The target is an AA1-like domain-containing protein from Massariosphaeria phaeospora.

Target sequence: MQPATLLTILASVATASAGLIQRGCYTDSSKAMWGGQTGKDTATATIDTICSSAGLGGHFTAGQEKKHCQDVGYLYPNQKYHFSVKWTAPYGLDVAVLSEDDCKARLKNEVTGCWQGGKSNVAGFEFKSDPENYEGSCNA

Starting binder sequence: QRRRFSRRELRRMRRHLRRIRAARSPAEIKAILRRARRETGLDPDRLHDLIEAVAKRDPAGFEPVATSPEFWRLFVQVQSEPQ

All structures and binding outcomes described here are computed predictions, not measurements.

Making E52K in the starting binder, the initial reference, sharply lowers predicted binding. Glu52, in the binder's third helix, hydrogen-bonds to target Tyr74, whereas lysine rests against target Tyr76. Binder Asp45 gains contact with target Gly36, but the loss of an acceptor for the tyrosine hydroxyl probably matters more.

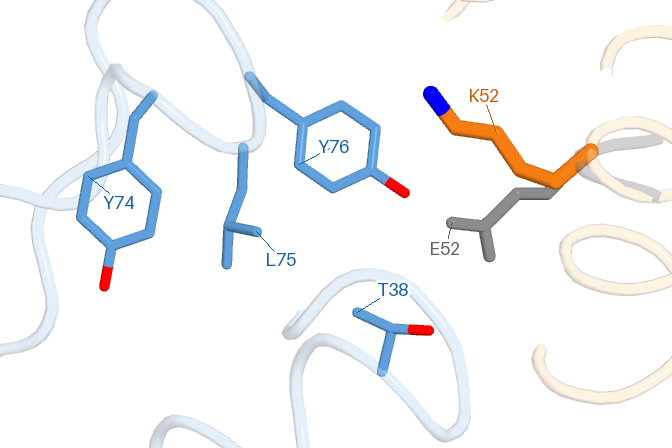
E52K near target Tyr74, Leu75 and Tyr76, with the old side chain gray, the new one orange and target residues blue. These views use one predicted model apiece and draw its polar contacts as dashes; the text goes by what most predictions agree on, which may be fewer bonds.

For K56E, the prediction is weaker binding. Neither side chain at this third-helix position makes a lasting target contact. Binder Asp49 settles against target Gly36 and Gln37 while binder Arg2 leaves Gln37, so the charge reversal may act indirectly.

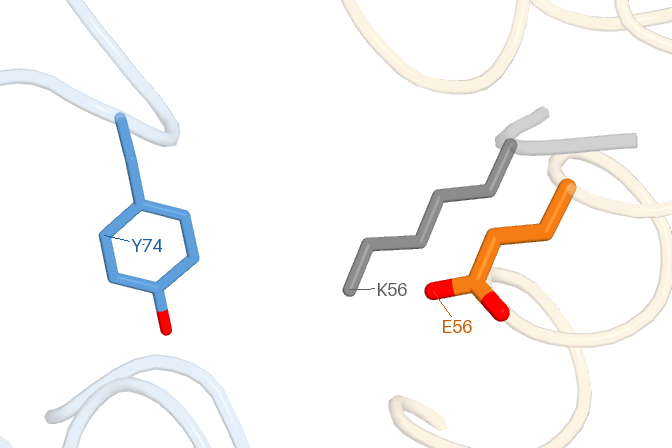
K56E and target Tyr74.

With D49S in place, the target is predicted to be engaged far less well than by the reference. Asp49, also in the third helix, hydrogen-bonds to the backbone of target Gln37. The serine variant cannot be placed reliably on the target, which suggests that the aspartate helps anchor the binder.

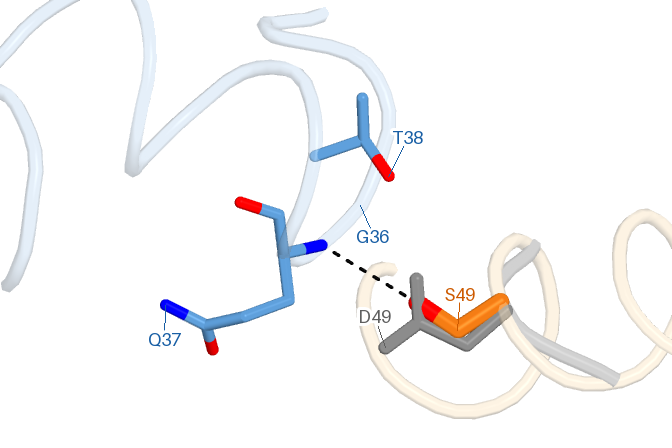
D49S with target Gly36, Gln37 and Thr38.

The S80N variant is predicted to bind more strongly than the reference. Ser80, in the binder's fifth helix, lies against target Ser29. Asparagine keeps that contact and adds hydrogen bonds to the target's Asp28 backbone and Gln116, its longer amide apparently reaching polar partners that serine cannot. This variant becomes the reference.

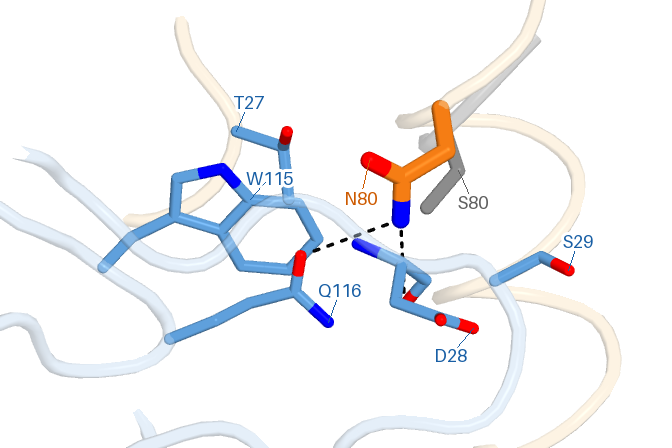
S80N among target Thr27, Asp28, Ser29, Trp115 and Gln116.

With Q77R, predicted binding weakens. In the reference, Gln77 of the fifth helix touches target Ser29, and arginine does the same. The added length and charge bring no new partner, but the contacts do not explain the decline.

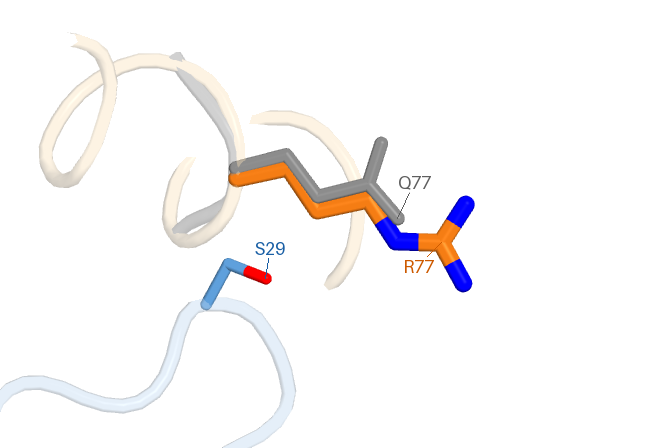
Q77R beside target Ser29.

Introducing N80L greatly reduces predicted binding. Leucine cannot form the side-chain hydrogen bonds of Asn80, and the binder shifts position. Leu80 now meets target Asp102, Val122, Phe125 and Phe127, with a backbone hydrogen bond to Arg106, while binder Val76 and Gln77 leave target Met33 and Ser29, respectively. A polar side chain here seems to help hold the original placement.

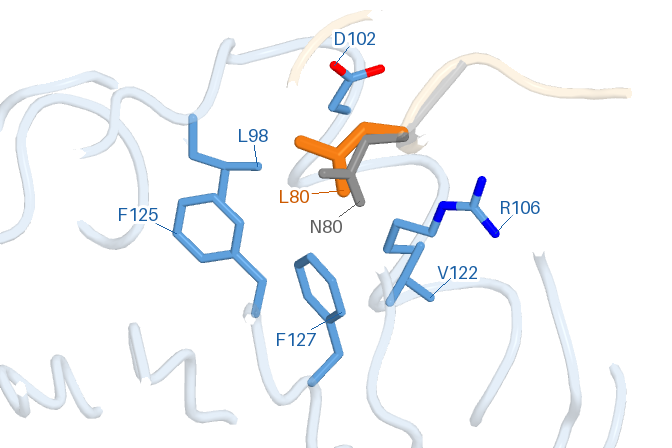
N80L, with the old binder overlaid on the new pose, near target Leu98, Asp102, Arg106, Val122, Phe125 and Phe127.

The prediction for D49N is a large drop in binding. Asparagine preserves the hydrogen bond to the backbone of target Gln37, so the contacts alone do not account for it. Taken with the serine variant, the result suggests that the carboxylate itself matters, perhaps because a charged acceptor makes a stronger bond.

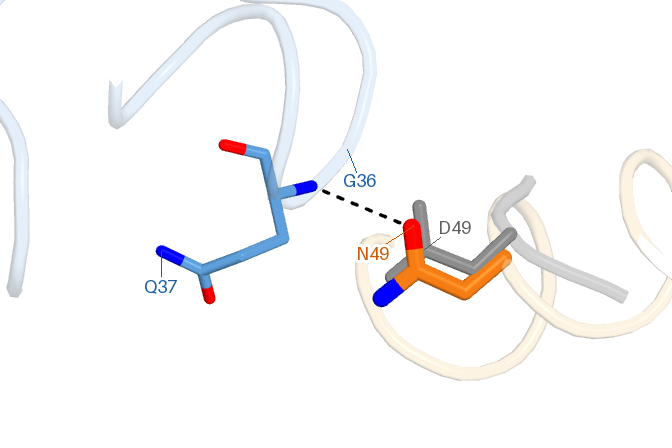
D49N with target Gly36 and Gln37.

With F75W, modelled engagement of the target is far poorer than in the reference. Both aromatic side chains reach from the fifth helix to target Met33, but with tryptophan the neighboring binder Val76 loses its own contact with that methionine. The larger ring probably disturbs a close hydrophobic fit.

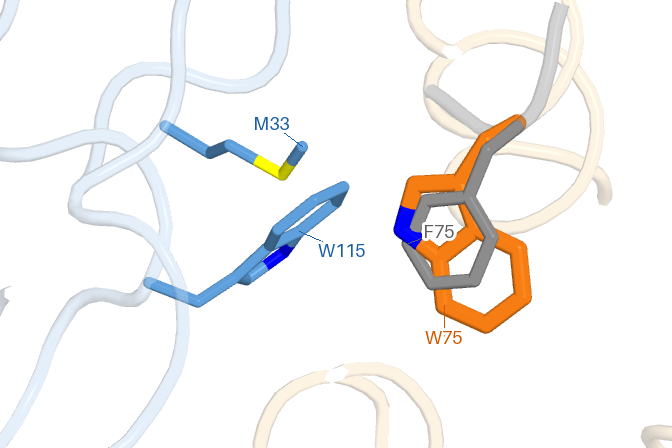
F75W with target Met33 and Trp115.

The Q79Y variant is expected to bind about as strongly as the reference. Tyrosine, like glutamine, leans from the fifth helix onto target Trp115. Binder Asp45 gains contact with target Gly36, and binder Gln77 loses target Ser29. An aromatic ring appears tolerated without net benefit, and Gln79 is retained.

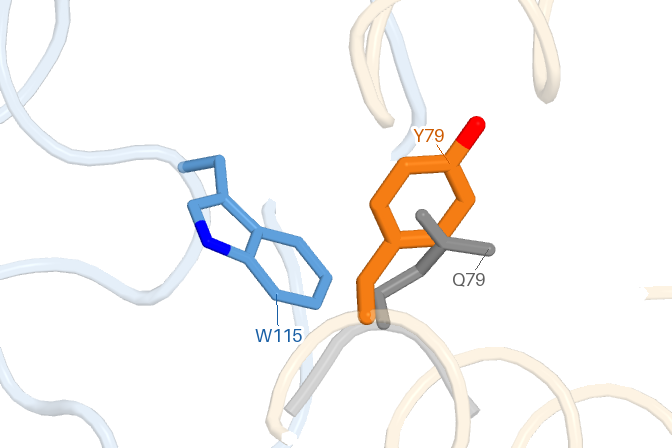
Q79Y against target Trp115.

With H48S, computed binding weakens greatly. His48, in the third helix, covers target Met33, Gly35, Gly36 and Leu75. Serine trades this packing for a hydrogen bond to the Gly36 backbone, and binder Gln77 parts from target Ser29. Serine is probably too small to fill the space over these loops.

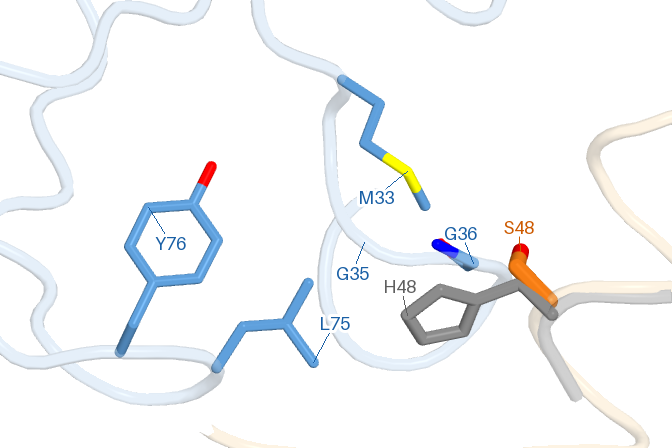
H48S near target Met33, Gly35, Gly36, Leu75 and Tyr76.

Making P44M lowers predicted binding steeply. Pro44, in the third helix, sits against target Trp115, whereas the methionine variant yields no dependable arrangement of the complex. Proline's compact ring may suit the indole surface, or its rigidity may shape the helix.

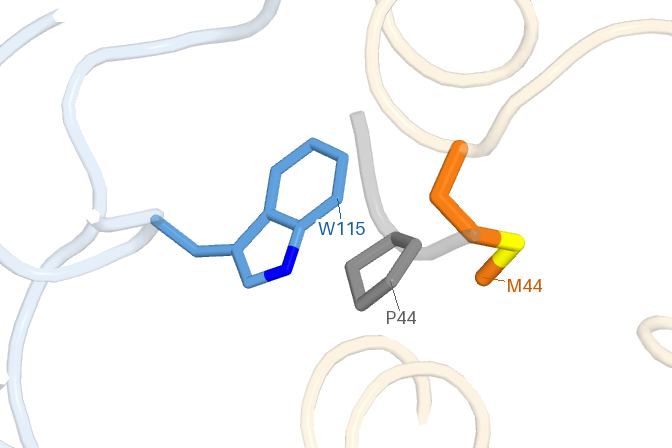
P44M and target Trp115.

For Q77F, the predicted result is weaker binding. Glutamine rests against target Ser29, which phenylalanine only grazes. As arginine also fares worse, this position beside a small polar residue may gain nothing from extra bulk, whether charged or aromatic.

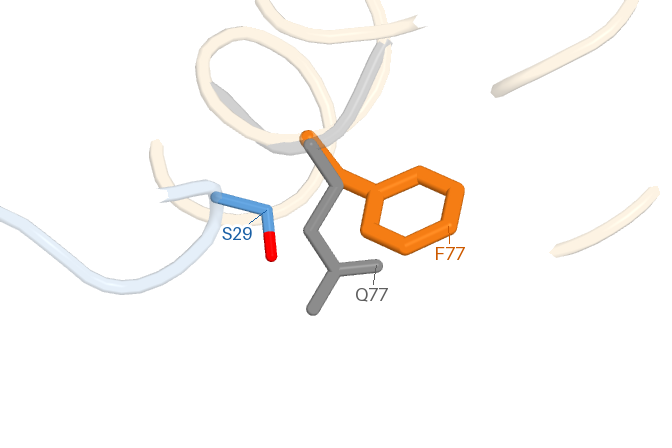
Q77F beside target Ser29.

With Q79M in place, the binder is predicted to engage the target better than the reference does. The partner remains target Trp115, but a polar amide gives way to a flexible, nonpolar thioether. Methionine plausibly molds to the indole better than glutamine or the rigid tyrosine ring. The mutation joins S80N in the reference.

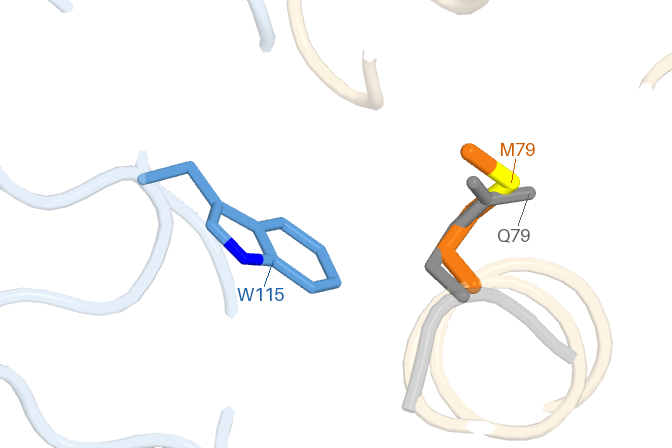
Q79M against target Trp115.

The H48N variant is predicted to bind more strongly than the reference. Asparagine keeps histidine's contacts with target Gly35 and Gly36 and gives up Met33 and Leu75, while binder Glu52 gains contact with Leu75. Its intermediate size may cover the glycines, as serine does not, while leaving room for Glu52. This mutation is also carried forward.

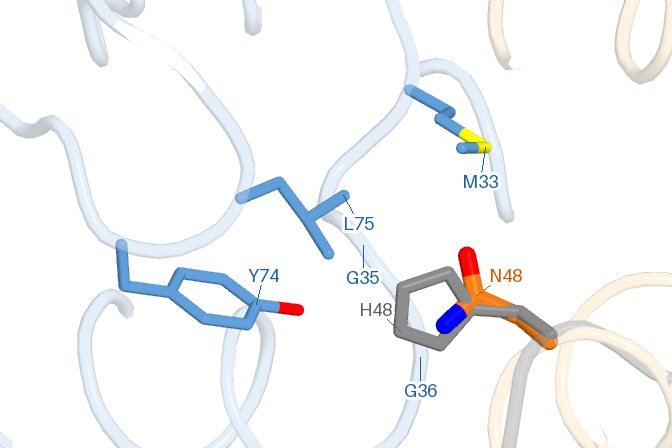
H48N near target Met33, Gly35, Gly36, Tyr74 and Leu75.

With D45S, predicted binding falls sharply. Asp45, in the third helix, lies against target Lys40 and forms a salt bridge with it. Serine hydrogen-bonds to Lys40 and the target's Gly35 backbone, and binder Asp49 gains contact with target Gly36. These neutral interactions apparently cannot replace the charge pair.

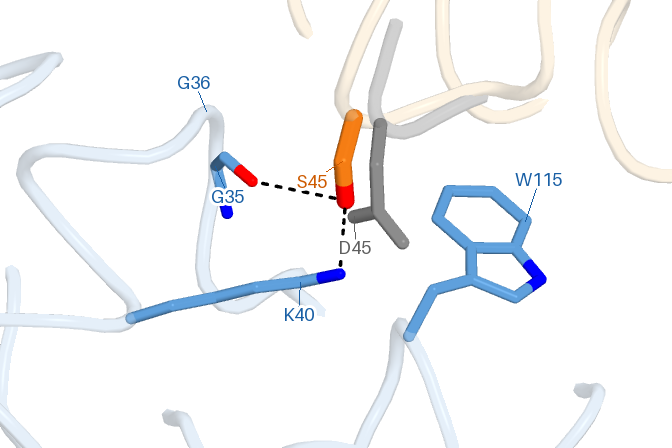
D45S with target Gly35, Gly36, Lys40 and Trp115.

Introducing V76I leaves predicted binding about the same. Val76, in the fifth helix, nestles among target Ser29, Met33 and Trp115. Isoleucine keeps these and reaches target Ala32, while binder Asn80 adds packing against target Asp28. The extra methylene seems to fit without advantage, and valine is retained.

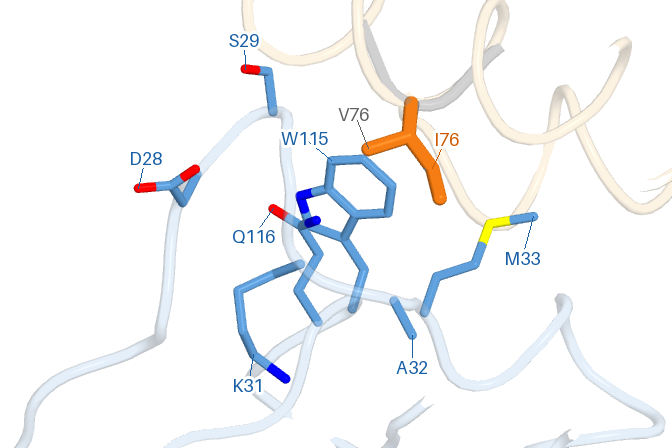
V76I among target Asp28, Ser29, Lys31, Ala32, Met33, Trp115 and Gln116.

The best design overall carries H48N, Q79M and S80N. It has a confidently modelled interface and is predicted to bind far better than the starting binder.

Final binder sequence: QRRRFSRRELRRMRRHLRRIRAARSPAEIKAILRRARRETGLDPDRLNDLIEAVAKRDPAGFEPVATSPEFWRLFVQVMNEPQ

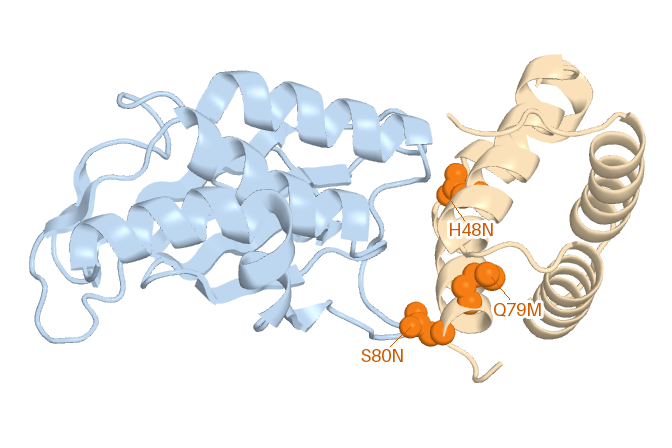
The final complex, with the target pale blue, the binder pale orange and side chains that differ from the start as orange spheres.

The predictions favor a binder that meets this largely loop-built site with an acidic third helix and a mostly hydrophobic fifth. In the third helix, they favor Asp45 opposite target Lys40, Asp49 at the backbone of target Gln37, and Glu52 at target Tyr74. They also favor compact Pro44 against target Trp115 and a medium-sized asparagine at position 48 over target Gly35 and Gly36.

In the fifth helix, the preferred arrangement has Phe75 and valine or isoleucine at position 76 against target Met33, flexible Met79 on target Trp115, and Asn80 hydrogen-bonding to the target's Asp28 backbone and Gln116. Binder Pro69 and Trp72 both touch target Tyr76, and Trp72 also meets Met33 and Leu75, though neither position was varied.

The predictions disfavor removing or reversing the charges of the binder's interface acids, making position 56 acidic, replacing Pro44 with methionine, shrinking position 48 to serine, enlarging position 75 or 77, and placing leucine at position 80. Added contacts alone do not ensure better predicted binding; the charge and size of each side chain appear to matter more.